# Mutating a nanobody against a Bacteroidota four-helix bundle

The surface this nanobody covered was almost entirely helical, with a patch of leucines and phenylalanines among many charged and polar side chains. It belonged to a four-helix bundle protein from Bacteroidota, and the sequence used may be just one domain of that protein.

Target: MDKFKLEERLIDFAANIILFCNDVDKSYAGNHLVGQIVRSSTSPALNYGEAQSAESKKDFVHKMGICLKELRETLNCLKIIEKAKLILNPELVTTLKKEANELISIFVSSLKTAKTNSEIKNR

Starting nanobody: EVQLVESGGGVVQPGRSLRLSCAASGFTISNYAMHWVRQAPGKGLEWIGNINYRGGTNYNPSLKSLVTISRDDSTNTLYLQMNSLRAEDTAIYYCARGRGFVSLRAGDPDFLDSWGKGTLVTVSS

Backbone model:
Amino acid sequence: MDKFKLEERLIDFAANIILFCNDVDKSYAGNHLVGQIVRSSTSPALNYGEAQSAESKKDFVHKMGICLKELRETLNCLKIIEKAKLILNPELVTTLKKEANELISIFVSSLKTAKTNSEIKNR
Amino acid sequence: EVQLVESGGGVVQPGRSLRLSCAASGFTISNYAMHWVRQAPGKGLEWIGNINYRGGTNYNPSLKSLVTISRDDSTNTLYLQMNSLRAEDTAIYYCARGRGFVSLRAGDPDFLDSWGKGTLVTVSS
């Protein structure tokens, strides 16, 4: 998947999370978790966009690390919402967890490749 | 195991109508945006349209008057109704699953995570 398509995929994921949030219970806990997941699900698209303009490899790796961290936070928020039964149709959580896991895998692989290439160069 | 199996293809005469089916297993189709895509001989992939988790549909503007996408949630089956078929509608027709509840991207194969094997439609006299 090329870098522009990955950025678009992150945007689509964030938009689907926002649509999902309309179905989360409007309790204090539900509203709190919505605030958290909106921030964590949108951050990867923003940081990945900035990573495409990074001035150094260290800056690129750092921003990719932020994307991975935020995707993992998003996945945990989804799990909390599901386990606390803050959504009537938990199958919607299953759809989003699948995409979150795939995005996490992409960023884990990308970071591993970036670190391996650095190690090969320094040898 | 996610599987998508298209059926209903075959040889049809120009001007006729045809309905394709896509039987899904391993997931609930109403929790995903579901798509139809086709590939004519020697051509690239052409997006036909999709149906989102709440039943809203979007179509390729060039095909909008000729096709209808529907879904039967009780049988977990996606449908493509095609009308007034022409020779240029000869193609392999695929159903595919999007990555979310709604698709914010039309027609891009990289945004589809699972594909059927396709069913061949030949429009010929």

All the structures and outcomes here were computed, not measured. Numbering runs sequentially along each chain rather than following an antibody scheme. Each variant was built on the running best, initially the starting nanobody.

## 1. R99K

For the R99K variant, binding was expected to be far weaker than the running best's. In the binder's CDR3, Arg99 had formed salt bridges with target Glu99 and Glu102 while lying against target Arg9. Lysine kept only the bridge to Glu102, and binder Asn31 lost a backbone hydrogen bond to target Thr95. Arginine's broad guanidinium group probably spanned the two carboxylates better than a single amine could.

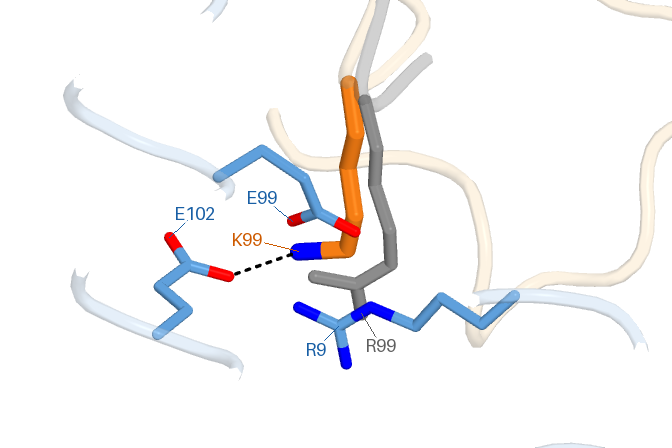
R99K, with the old side chain in gray, the new one in orange, and target Arg9, Glu99 and Glu102 in blue. These views use one predicted model apiece and draw its polar contacts as dashes; only those that persist from model to model count as bonds in the text.

## 2. Y32N/L104F

Carrying Y32N/L104F, the binder was predicted to bind better than the running best, and both mutations were carried forward. In CDR3, Leu104 had rested on target Asp12, whereas the larger phenylalanine also reached Ala15. Neighboring binder Arg105 gained a hydrogen bond to the backbone of target Glu8. In CDR1, Asn32 gave up most of the tyrosine's contact with target Thr95. The ring's extra reach was a plausible source of the gain, but this variant could not separate the two mutations.

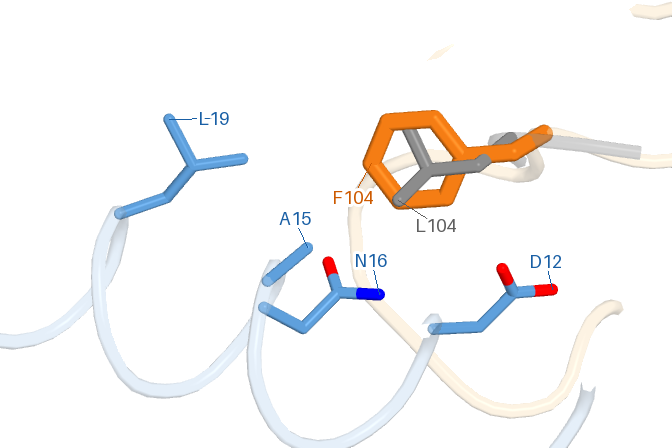
L104F beside target Asp12, Ala15, Asn16 and Leu19.

## 3. R99W/F101K

Modeling suggested that, upon R99W/F101K, the binder lost much of its affinity, and no reliable pose emerged. Binder Phe101 had sat against target Phe20, Leu92, Thr95 and Leu96, a largely nonpolar patch where lysine's charge would probably be costly. Tryptophan, meanwhile, could not replace the salt bridges of binder Arg99. Either mutation, or both, could have been responsible.

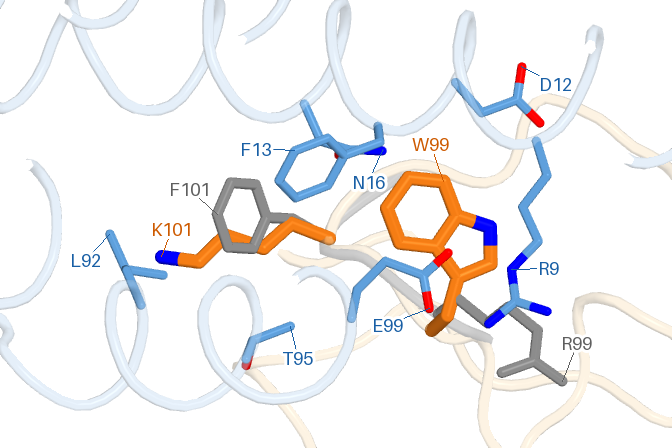
R99W/F101K laid onto the earlier pose, near target Arg9, Asn16, Leu92 and Glu99.

## 4. R99Y/F111N

The change was R99Y/F111N, and the predicted hold on the target was far looser. Binder Tyr99 lay against target Arg9, Glu99 and Glu102, but had no charge to pair with the glutamates. Binder Phe111 had covered target Lys5, Glu8 and Arg9, while asparagine only grazed Arg9. The hydrogen bond from binder Arg105 to target Glu8's backbone went too. With charge pairing and packing lost together, neither could be singled out.

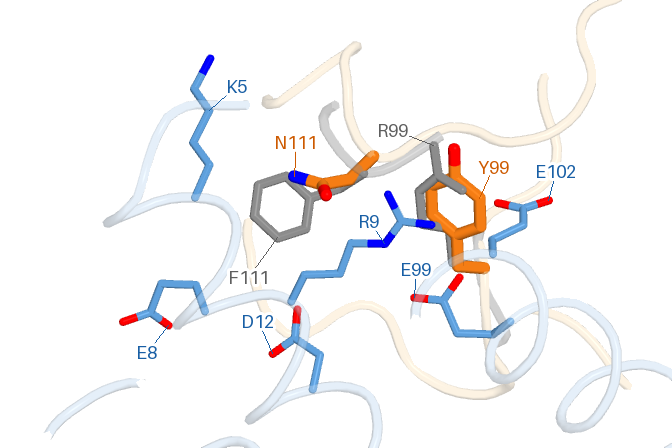
R99Y/F111N among target Lys5, Glu8, Arg9, Glu99 and Glu102.

## 5. G100L

The G100L variant was expected to bind more strongly than the running best, and took its place. The CDR3 glycine had only brushed target Asn16 and Thr95. Leucine settled against target Asp12, Phe13, Asn16 and Glu99, apparently filling space that glycine had left empty. Several of those neighbors are polar, but their side-chain carbons can still support nonpolar packing. Elsewhere, binder Asn31 gained contact with target Glu91, while binder Arg99 and Phe101 eased off target Glu99 and Thr95, respectively.

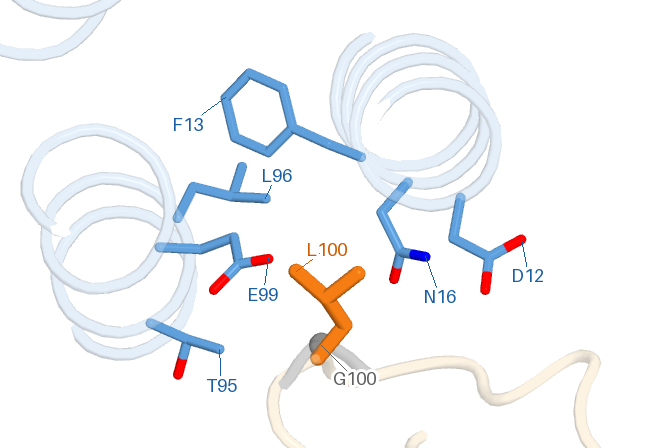
G100L among target Asp12, Phe13, Asn16 and Glu99.

## 6. F101D

With F101D, the binder was computed to bind far worse than the running best, and could not be placed with confidence. The phenylalanine had nestled against target Asn16, Phe20, Leu92 and Leu96. Burying aspartate there would mean stripping water from a carboxylate with no positive partner in that patch, a likely reason for the drop.

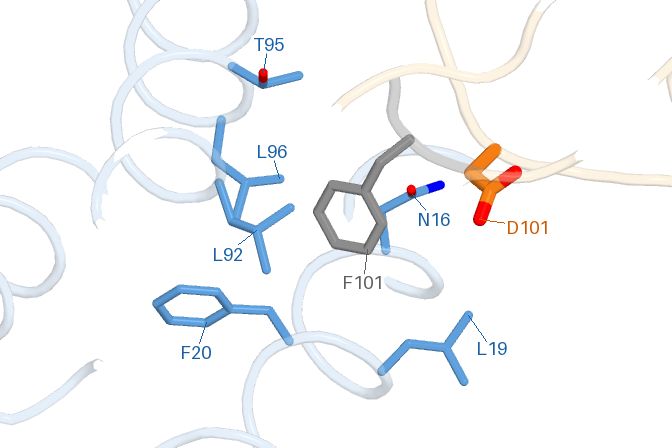
F101D laid onto the earlier pose, facing target Asn16, Phe20, Leu92 and Leu96.

## 7. L100A

Modeling suggested that L100A cost the binder affinity. Alanine still touched target Asn16, but fell short of Asp12, Phe13 and Glu99. Binder Arg99 regained its packing against target Glu99, and binder Asn31 lost its packing against target Glu91. This roughly reversed G100L, supporting the idea that leucine's bulk was useful.

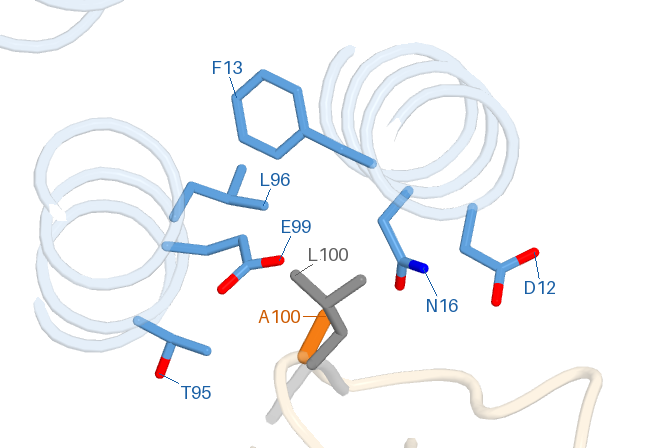
L100A with target Asp12, Phe13, Asn16 and Glu99.

## 8. R54T

The mutation was R54T, and its modeled effect was a much looser hold. In CDR2, Arg54 had formed a salt bridge with target Asp23, which short, neutral threonine could not reproduce. No dependable pose came out, so the details were unclear, but the result suggested that this ion pair was an important anchor.

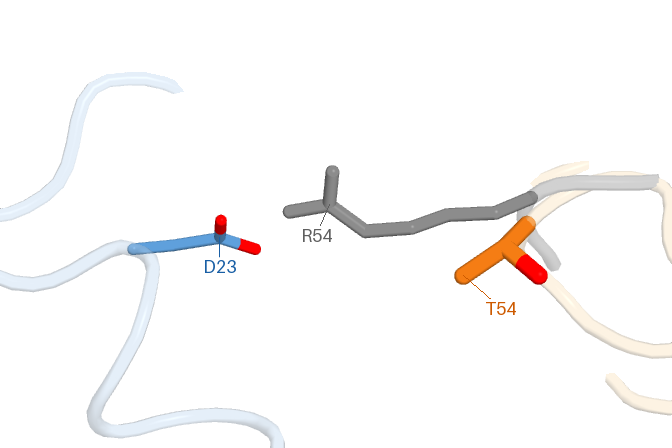
R54T laid onto the earlier pose, opposite target Asp23.

## 9. R99P/L100F

For R99P/L100F, predicted binding was far weaker than the running best's. Binder Pro99 lost the salt bridge to target Glu102 and scarcely reached Thr95 and Glu99, while binder Phe100 touched the same residues as leucine had. Binder Asn31 also lost a hydrogen bond to target Asn89. The missing charge, proline's backbone constraint and the bulkier ring could each have contributed.

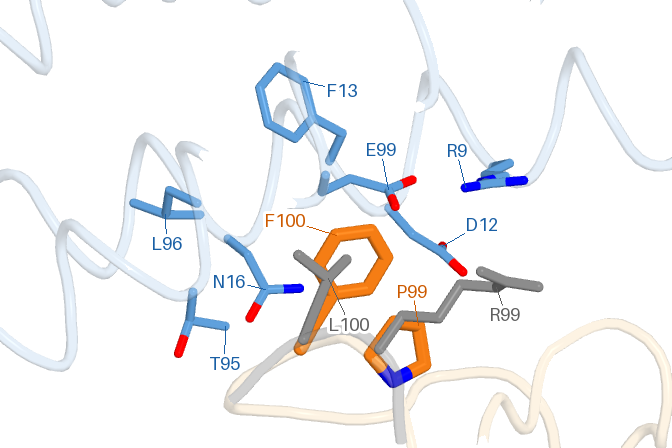
R99P/L100F near target Arg9, Asp12, Phe13, Asn16 and Glu99.

## 10. F104L

Carrying F104L, the binder was predicted to bind worse than the running best. Leucine only skimmed target Asp12 and Ala15, where the ring had packed, and binder Arg105 lost its hydrogen bond to target Glu8's backbone. Because binder Asn32 stayed in place, this reversal isolated the benefit of Phe104, whose broad face probably covered the helix better.

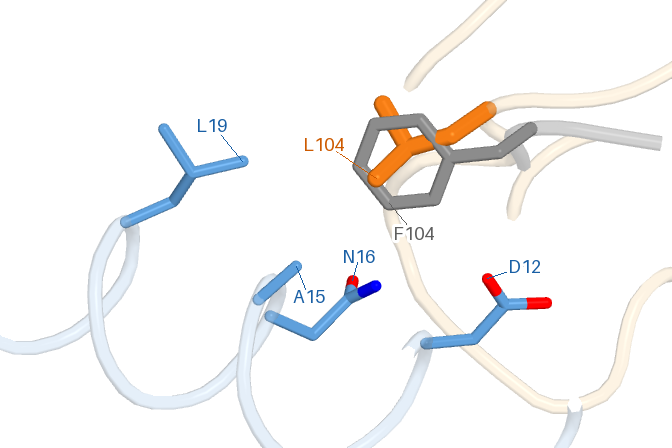
F104L beside target Asp12, Ala15, Asn16 and Leu19.

## 11. R99D/D110E

Upon R99D/D110E, the binder's computed affinity fell sharply, and its pose was uncertain. Aspartate reversed the charge that binder Arg99 had offered target Glu102, probably turning attraction into repulsion. Glutamate kept the charge of binder Asp110, but its extra length may have disturbed the salt bridge to target Lys5. Their separate costs remained unknown.

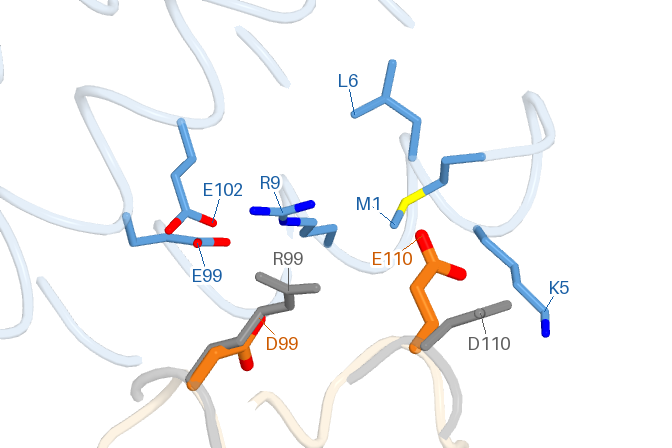
R99D/D110E laid onto the earlier pose, near target Lys5, Arg9, Glu99 and Glu102.

## 12. N31Q/F104K

The change was N31Q/F104K, and the expected grip was looser. Binder Gln31 kept the hydrogen bond to target Asn89 and the contact with Glu91, but not the backbone hydrogen bond to Thr95. Binder Lys104 found no consistent partner in place of target Asp12 and Ala15, and binder Arg105 lost its interactions with target Glu8, including the salt bridge. That fitted a preference for a ring at binder position 104, though N31Q may have contributed.

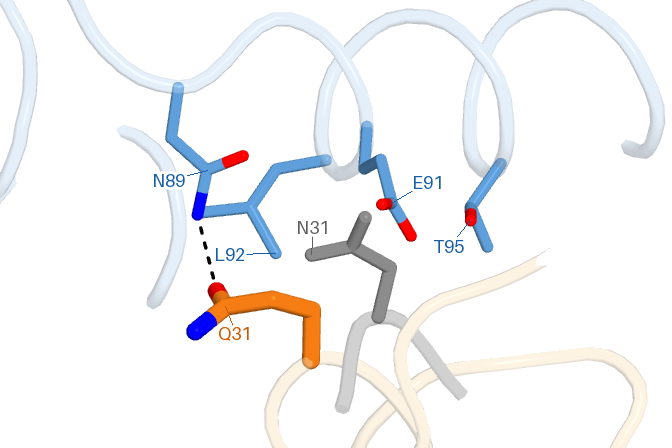
N31Q next to target Asn89, Glu91, Leu92 and Thr95.

## 13. F101P

For the F101P variant, binding was expected to be on par with the running best's, and Phe101 was kept. Proline touched target Leu92 and Thr95, giving up Phe20, Leu96 and the backbone hydrogen bond to Asn16. New hydrogen bonds, from binder Thr28 to target Glu91 and from binder Tyr53 to target Asp23, may have compensated. Set beside F101D, this suggested that nonpolar character mattered more here than aromaticity.

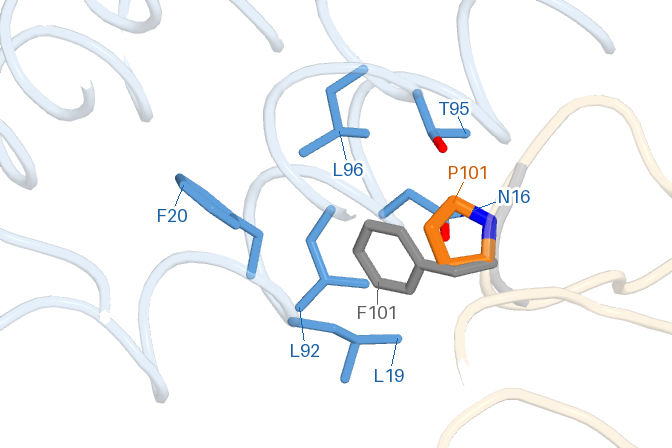
F101P facing target Asn16, Phe20, Leu92, Thr95 and Leu96.

## 14. L100K

Bearing L100K, the binder was modeled to bind far worse than the running best. It adopted a different pose, with the lysine away from target Asp12, Phe13, Asn16 and Glu99 and just grazing Leu19. Despite the nearby acidic residues, leucine's site apparently did not accommodate a charged amine.

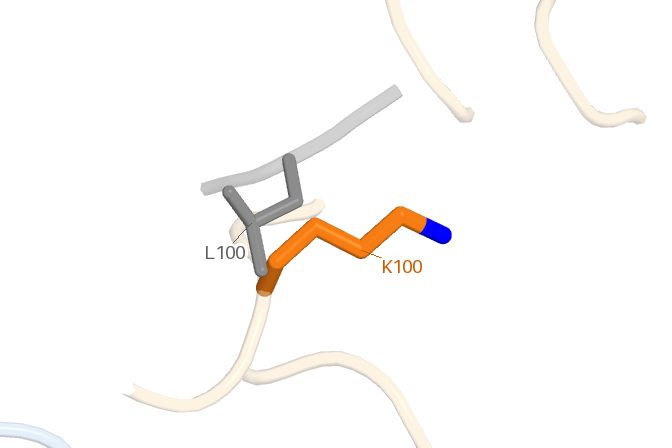
L100K with the old binder laid onto the new pose, and no target residue close enough to be drawn.

## 15. D110V

Modeling indicated a large loss of affinity upon D110V, with no trustworthy pose. In CDR3, Asp110 had both lain against target Lys5 and formed a salt bridge with it. Valine is similar in size but cannot pair with an amine, so losing the charge was the likeliest explanation.

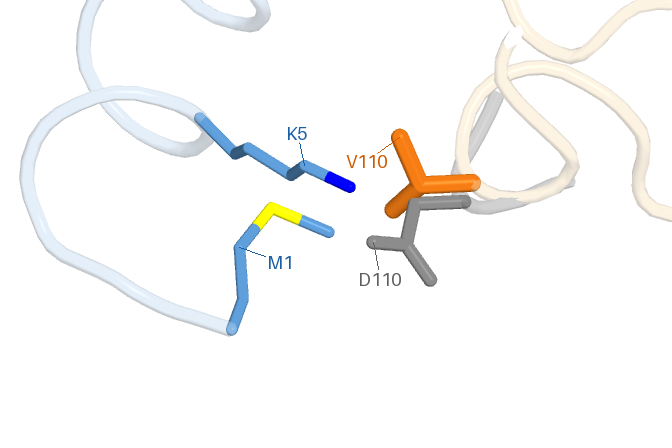
D110V laid onto the earlier pose, beside target Met1 and Lys5.

## 16. L100Y

The mutation was L100Y, and the predicted hold was much looser. Tyrosine kept leucine's packing partners and added hydrogen bonds to target Glu99 and the backbone of Arg9, while binder Phe111 lost contact with target Glu8. These contacts did not explain so large a drop, though crowding or the cost of burying a hydroxyl might have played a part.

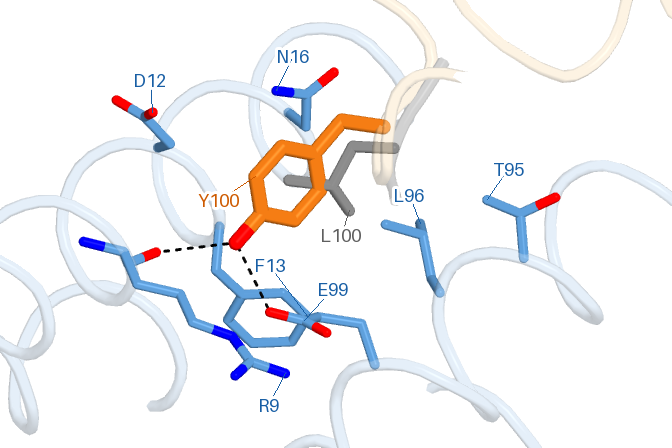
L100Y among target Arg9, Asp12, Phe13, Asn16 and Glu99.

## 17. F111D

The F111D variant was expected to bind about as well as the running best, and was not carried forward. Aspartate gave up the ring's packing against target Lys5, Glu8 and Arg9 and sat near the like-charged target Asp12. Binder Asp108 lost its salt bridge to target Lys5, and binder Arg105 its hydrogen bond to target Glu8, although binder Arg99 regained contact with target Glu99. The contacts left this tolerance unexplained, but it hinted that R99Y had been the costlier half of variant 4.

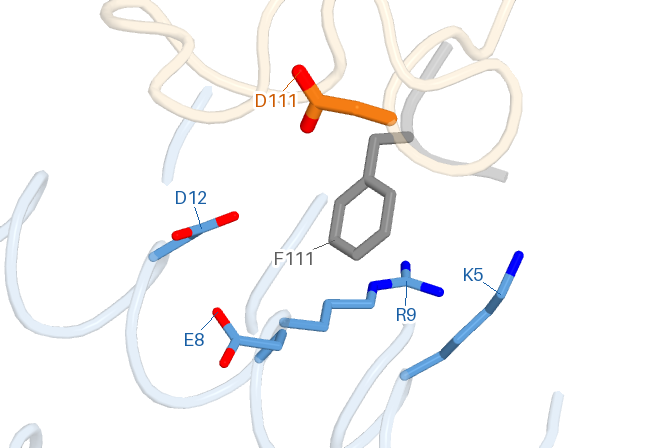
F111D near target Lys5, Glu8, Arg9 and Asp12.

## The final design and what this target wants

The best design overall was variant 5, carrying Y32N/G100L/L104F. It was predicted to bind better than the starting nanobody, through a confidently modeled interface.

Final nanobody: EVQLVESGGGVVQPGRSLRLSCAASGFTISNNAMHWVRQAPGKGLEWIGNINYRGGTNYNPSLKSLVTISRDDSTNTLYLQMNSLRAEDTAIYYCARGRLFVSFRAGDPDFLDSWGKGTLVTVSS

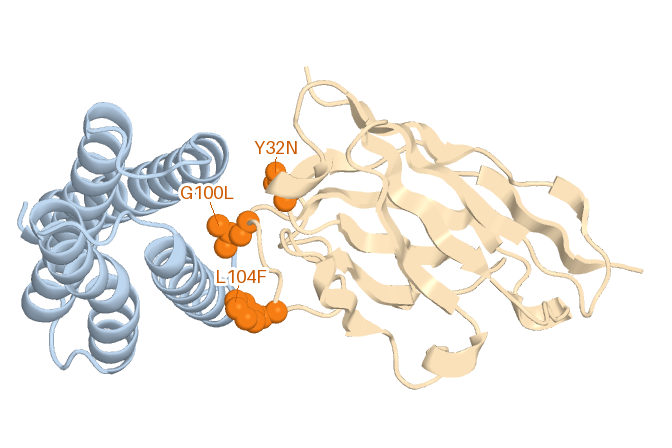
The final complex, with the target in pale blue, the binder in pale orange and the Y32N/G100L/L104F side chains as orange spheres.

The predictions favored a nonpolar center in the binder's CDR3. Position 100, against target Phe13 and its neighbors, did best with leucine: glycine and alanine seemed too small, and lysine and tyrosine fared far worse. Binder position 101 accepted phenylalanine or proline by target Leu92, but not aspartate. Binder position 104 preferred phenylalanine to leucine against target Asp12 and Ala15. Binder Phe111 appeared replaceable despite its contacts, and Y32N was never tested alone.

Around that center, the predictions favored keeping complementary charges: binder Arg54 for target Asp23, binder Arg99 for target Glu102, and binder Asp110 for target Lys5. They argued against neutralizing these anchors, assuming that lysine can stand in for arginine, or putting charge into the nonpolar center.